Biochemist: The target is a DUF5615 domain-containing protein from Gammaproteobacteria, with this sequence: MKLLLDENLSPRLPALLGDLYPGSQQVEQAGLRGATDSVVWEYAKSGGYVLVSKDNDFRQRSFQYGAPPKVVWLSVGNGGTSLILRLLRASRDEIEAFVAMPEAALLILSARPSHDANQG

The starting nanobody, numbered sequentially, is: QVQLVESGGGLVQAGGSLRLSCAASGFNFSVWRMEWYRQAPGKEREGVARISKDGHGTRYADSVKGRFTISRDNAKNTVYLQMNSLKPEDTAVYYCNVLVPVTSDIQALYWGQGTQVTVSA

In silico complex, binder last:
Amino acid sequence: MKLLLDENLSPRLPALLGDLYPGSQQVEQAGLRGATDSVVWEYAKSGGYVLVSKDNDFRQRSFQYGAPPKVVWLSVGNGGTSLILRLLRASRDEIEAFVAMPEAALLILSARPSHDANQG
Amino acid sequence: QVQLVESGGGLVQAGGSLRLSCAASGFNFSVWRMEWYRQAPGKEREGVARISKDGHGTRYADSVKGRFTISRDNAKNTVYLQMNSLKPEDTAVYYCNVLVPVTSDIQALYWGQGTQVTVSA
Repeated sequence: MKLLLDENLSPRLPALLGDLYPGSQQVEQAGLRGATDSVVWEYAKSGGYVLVSKDNDFRQRSFQYGAPPKVVWLSVGNGGTSLILRLLRASRDEIEAFVAMPEAALLILSARPSHDANQG
Repeated sequence: QVQLVESGGGLVQAGGSLRLSCAASGFNFSVWRMEWYRQAPGKEREGVARISKDGHGTRYADSVKGRFTISRDNAKNTVYLQMNSLKPEDTAVYYCNVLVPVTSDIQALYWGQGTQVTVSA
């Protein structure tokens, strides 16, 4: 399964996730710099991507439109790229199962900040 | 496996009534909020009604207030939508959904397959 990572997520993530999520792209790498959420949504839908975002807009769109695309929404607060990387790697089996379920449209991943992150 | 199965849809004349059911399995139904959505042809899905786990907290879309009633039977793992005074504008596929944990850190939103409601003039 391949991910489309929203523009607010690091463009380095596809390369760092290539072993688990081959074919993944970040929105800017897909030629969608500055594109509206509607354009990103349709790109993910037509391209067979799982759309990964931490912004509320794509969570709301999942409720409004359903799948496709399937959406993995990250509830990570101020968490940085290393936290997001760990979360996507640790949740690989859960995301795979979610993608295989026709009835599931939205997966919400909540990260527990590291001890240091909670105090920062 | 979480499953939601809607039933009770059909063809009805304007002013008529239908009662939809959503049978739930594969999760602890009694502790989670349940919702009804609908999708008319060519339109986005819209929220219709929601009900808290204990059945006391209900909310409705403005377009259905006073005509539709959401209820639940936690012993039967079923949520209901009583639809009265139906209008042609209520024509849609009706879906139930639930947001439930997969693990302590992961939640998933599940939808039923939907049931068609058609209201003729």

Structural biologist: Every structure and binding effect here is computed, not measured.

Biochemist: The binder's T103, in CDR3, only grazes the target's E94. How is T103I predicted to bind compared with our reference, the starting design?

Structural biologist: More weakly. The mutant has no reliable pose. Perhaps a polar side chain suits the spot beside that glutamate, but so faint a contact explains little.

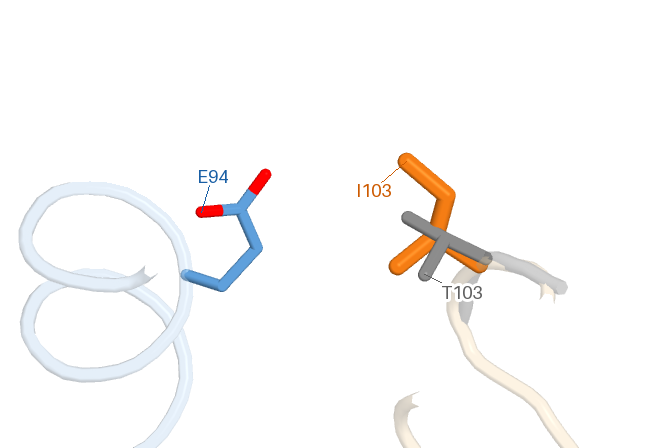
T103I beside the target's E94, with the old side chain gray, the new one orange and target residues blue. Only one of the repeated predictions is pictured each time, with dashes for its possible hydrogen bonds; the text counts only contacts that most of the models share.

Biochemist: The binder's L109, also in CDR3, packs against the target's F63 and L106 and makes backbone hydrogen bonds with A105 and L106. Is L109M expected to be at least as good as the reference?

Structural biologist: No, it falls short, with no dependable pose. Methionine is hydrophobic too, so leucine's branched shape may matter.

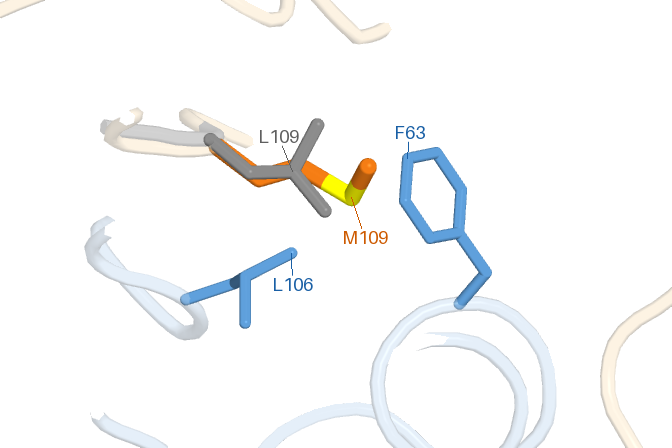
L109M overlaid on the reference pose, with target F63 and L106.

Biochemist: L99 in CDR3 rests against the target's I108. Would L99F bind less well in the predictions?

Structural biologist: Yes, less well, and its placement is uncertain. A rigid aromatic ring may fit poorly against that target strand.

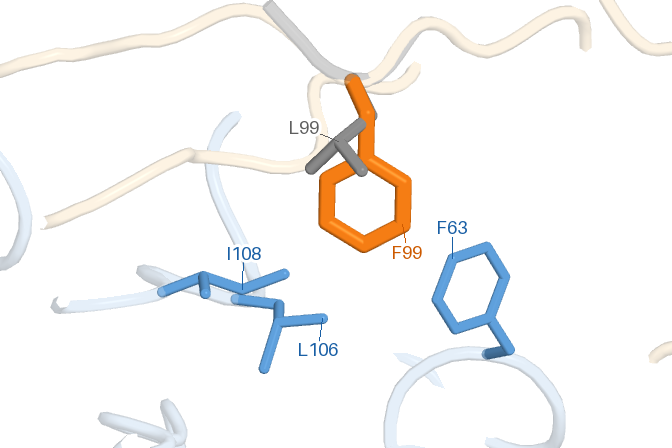
L99F overlaid on the reference pose, with target F63, L106 and I108.

Biochemist: Back to the binder's L109, against target F63 and L106. Is predicted binding lower or higher after L109R?

Structural biologist: Lower, again without a trustworthy pose. Setting a charge against two hydrophobic side chains is probably costly.

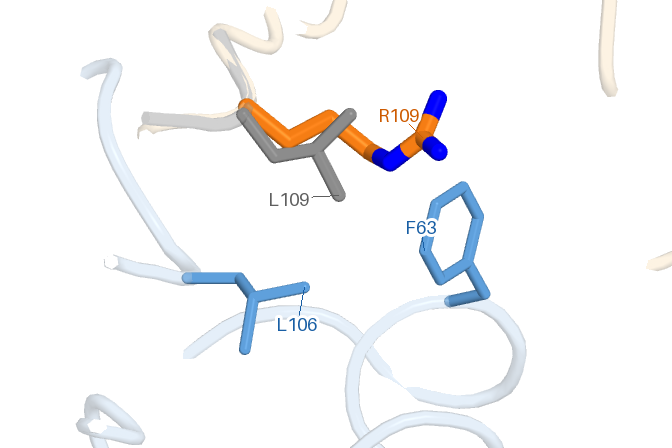
L109R overlaid on the reference pose, with target F63 and L106.

Biochemist: P101 in CDR3 has no consistent contact with the target. How does P101R compare in modelled binding?

Structural biologist: It binds far more tightly and becomes the reference. The arginine makes no consistent contact either, though the binder's Y110 now packs against target E103. Removing proline's backbone constraint might let the loop settle better, but the contacts don't account for a gain this large.

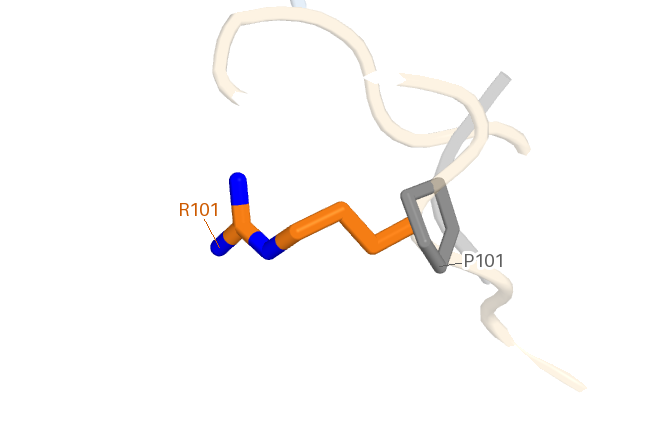
P101R, with no target residue close enough to draw.

Biochemist: L109S shortens the binder side chain that meets target F63 and L106. Is it predicted to match the new reference or better?

Structural biologist: No, it falls far short, and no clear pose emerges. Small, polar serine presumably leaves that hydrophobic patch uncovered.

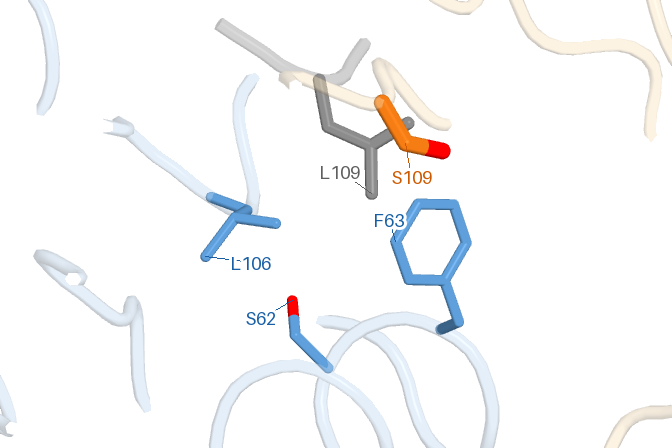
L109S overlaid on the reference pose, with target S62, F63 and L106.

Biochemist: Q107 in CDR3 lies against the target's I108 and hydrogen-bonds to it, backbone to backbone. Would Q107L be expected to bind less well?

Structural biologist: Yes, much less well, with an unreliable pose. Leucine could in principle keep the backbone bond and suit an isoleucine neighbor, so the contacts leave this loss unexplained.

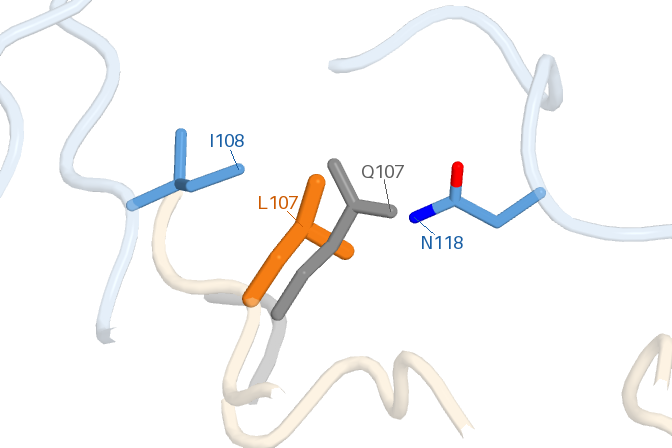
Q107L with target I108 and N118.

Biochemist: In the reference, CDR3's D105 makes just a backbone hydrogen bond with target S110. Is computed binding lower or higher after D105F?

Structural biologist: Higher, so we keep it. The backbone bond stays, and the phenylalanine packs against target A111, R112 and P113. Elsewhere, the binder's R33 meets target N118, and its R101 hydrogen-bonds to S114 and the H115 backbone. The broad ring probably gives this target loop a surface to settle on.

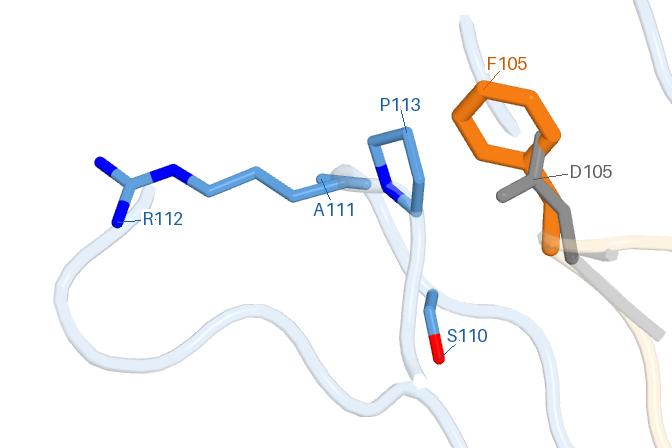
D105F with target S110, A111, R112 and P113.

Biochemist: L109H puts an imidazole where the binder's leucine touches target F63 and L106. What is its predicted binding relative to the reference?

Structural biologist: Far weaker, with no convincing pose. A flat, polar ring seems a poor substitute for leucine on that greasy surface.

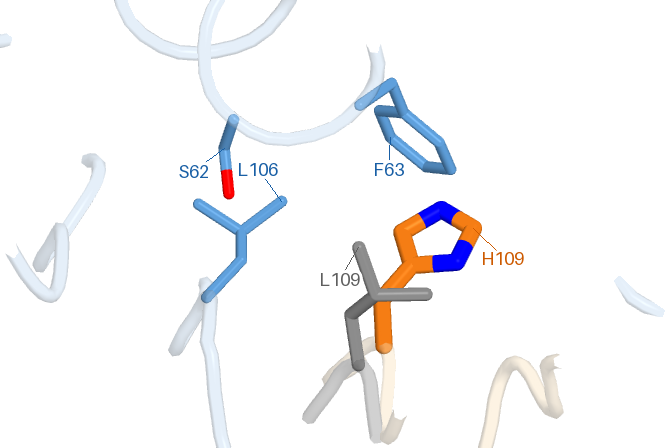
L109H overlaid on the reference pose, with target S62, F63 and L106.

Biochemist: This mutant combines V48A in the framework with V100I in CDR3. Neither valine regularly touches the target. I need at least the reference's binding: do the predictions clear that bar?

Structural biologist: Yes, they surpass it, and both substitutions carry forward. Neither new residue makes a lasting contact, and the binder's R101 loses its bond to the target's H115 backbone. The benefit may come from within the nanobody, but the contacts don't explain it, and neither substitution can be credited alone.

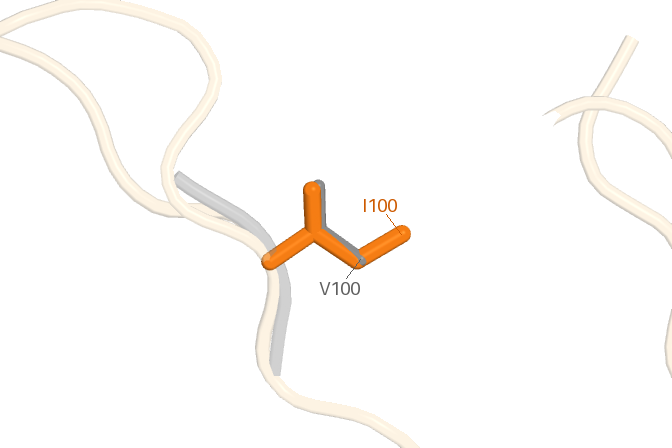
V100I, with no target residue close enough to draw.

Biochemist: Now N97S with R101Y, both in CDR3. N97 brushes target F63, while R101 packs against target S114 and hydrogen-bonds to it, including its backbone. Would this mutant's modelled binding be weaker?

Structural biologist: Yes, much weaker. S97 has no regular target contact. Y101 keeps the packing and a hydrogen bond with S114, but loses the bond to its backbone. Either substitution, or both, could be responsible.

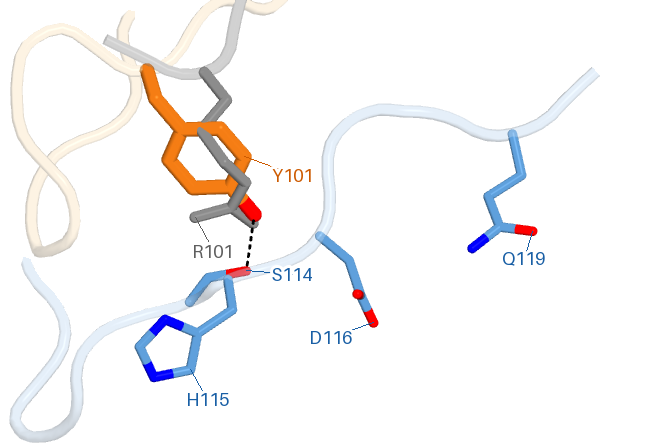
R101Y with target S114, H115, D116 and Q119.

Biochemist: L109W enlarges the binder residue facing target F63 and L106. Does predicted binding go down or up?

Structural biologist: Down, by a lot. Tryptophan retains that packing and the backbone bonds, but the binder's E44 stops packing against target Y65, and its R101 against S114. The bulk may shift the nanobody enough to loosen contacts elsewhere.

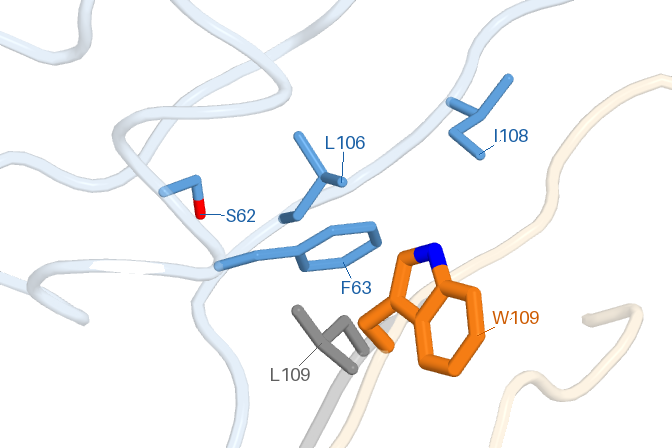
L109W with target S62, F63, L106 and I108.

Biochemist: N28 in CDR1 makes no sustained target contact. How should N28T bind compared with the reference?

Structural biologist: The prediction is about the same, so the reference stands. Threonine makes no sustained contact either, which fits a position outside the interface.

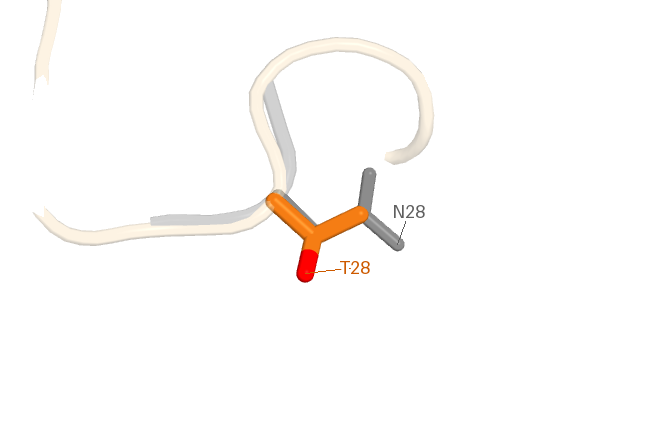
N28T, with no target residue close enough to draw.

Biochemist: S104 in CDR3 sits against target P113 and shares a backbone hydrogen bond with S114. Is S104I computed to be at least as good?

Structural biologist: No, it falls short, although both contacts persist. A bulky, beta-branched residue might strain the loop, but the contacts show no cause.

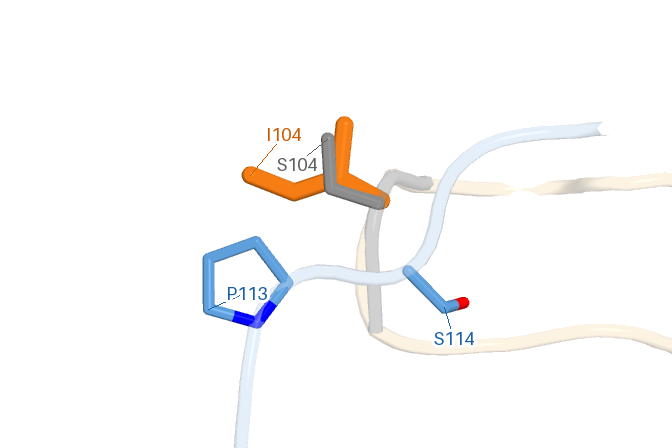
S104I with target P113 and S114.

Biochemist: Y110 in CDR3 packs against target M101, E103 and A104. Would Y110F be predicted to bind less well?

Structural biologist: No, about as well, and the reference keeps tyrosine. Phenylalanine preserves that packing, while the binder's R33 gains a backbone hydrogen bond with target N118. The ring apparently does the work, and the hydroxyl looks dispensable.

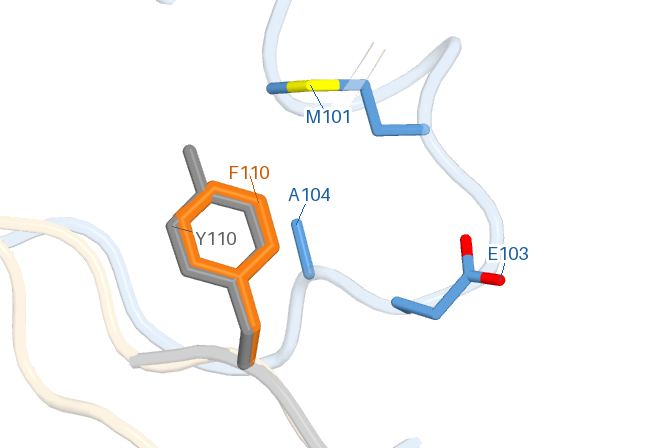
Y110F with target M101, E103 and A104.

Biochemist: A108 in CDR3 makes only glancing contact with target L106 and L107. Is expected binding lower or higher after A108V?

Structural biologist: Higher, and this mutant becomes the reference. Valine packs against target F98 and L107, probably filling hydrophobic space that alanine leaves open. It also favors the extended backbone needed for strand pairing.

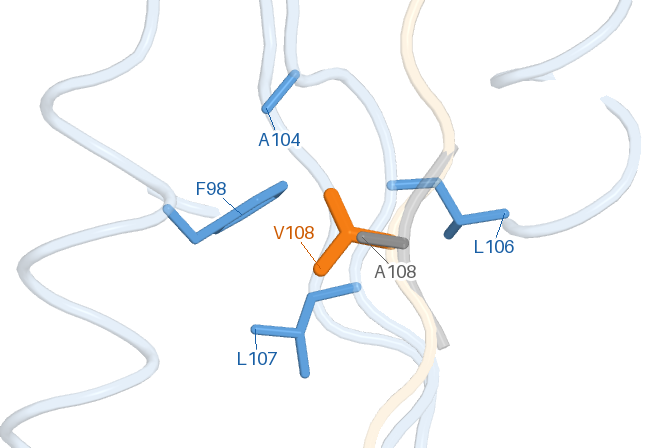
A108V with target F98, A104, L106 and L107.

Biochemist: L109K swaps in lysine for the binder's leucine against target F63 and L106. How does its predicted binding compare?

Structural biologist: It is far weaker. The backbone bonds and F63 contact remain, but packing against L106 goes. The binder's W32 also loses target A117, and its Y37 loses F63. A flexible, charged chain likely cannot replace leucine's compact hydrophobic fit.

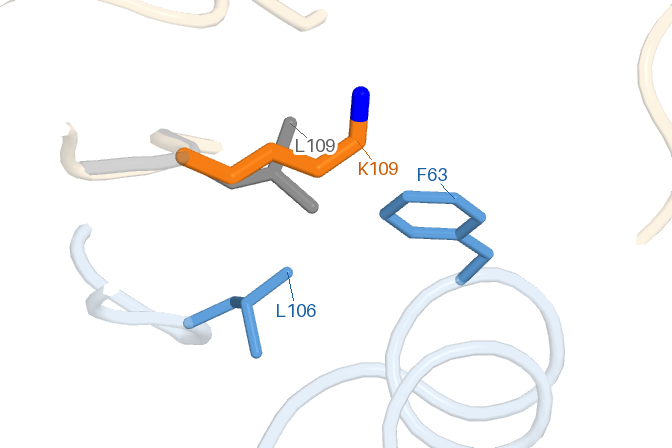
L109K with target F63 and L106.

Biochemist: Which design is best overall?

Structural biologist: The one carrying V48A, V100I, P101R, D105F and A108V. It is predicted to bind far better than the starting design, with a confidently modelled interface. Its sequence is: QVQLVESGGGLVQAGGSLRLSCAASGFNFSVWRMEWYRQAPGKEREGAARISKDGHGTRYADSVKGRFTISRDNAKNTVYLQMNSLKPEDTAVYYCNVLIRVTSFIQVLYWGQGTQVTVSA

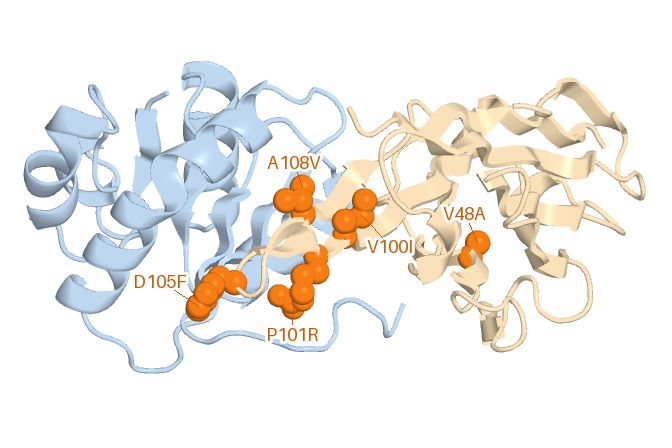
The final complex, with the target pale blue, the binder pale orange and side chains that differ from the start as orange spheres.

Biochemist: So what does this target want from a binder?

Structural biologist: The predictions favor a CDR3 that pairs with the target's strand from A105 to S110, through the backbones of binder residues 105, 107 and 109. Hydrophobic side chains flank that pairing. The binder's I106 meets target E94, L107 and L109, and its V108 meets F98 and L107. Its L109 covers F63 and L106, with framework Y37 and W111 also against F63. Nearby, framework E44 and R45 engage target Q64, and E44 also touches Y65.

Aromatic rings suit both ends of the paired stretch: phenylalanine at binder position 105, against target A111 to P113, and tyrosine or phenylalanine at 110, against M101, E103 and A104. Arginine is favored over proline at binder position 101, and ends up against the target's S114 and A117.

Above all, the predictions favor keeping the binder's L109, since smaller, larger, polar and charged replacements all do worse, as does methionine. They also argue against phenylalanine at 99, isoleucine at 103 or 104, leucine at 107, and N97S combined with R101Y. Adding hydrophobic bulk appears to help only where the target has a surface shaped to receive it.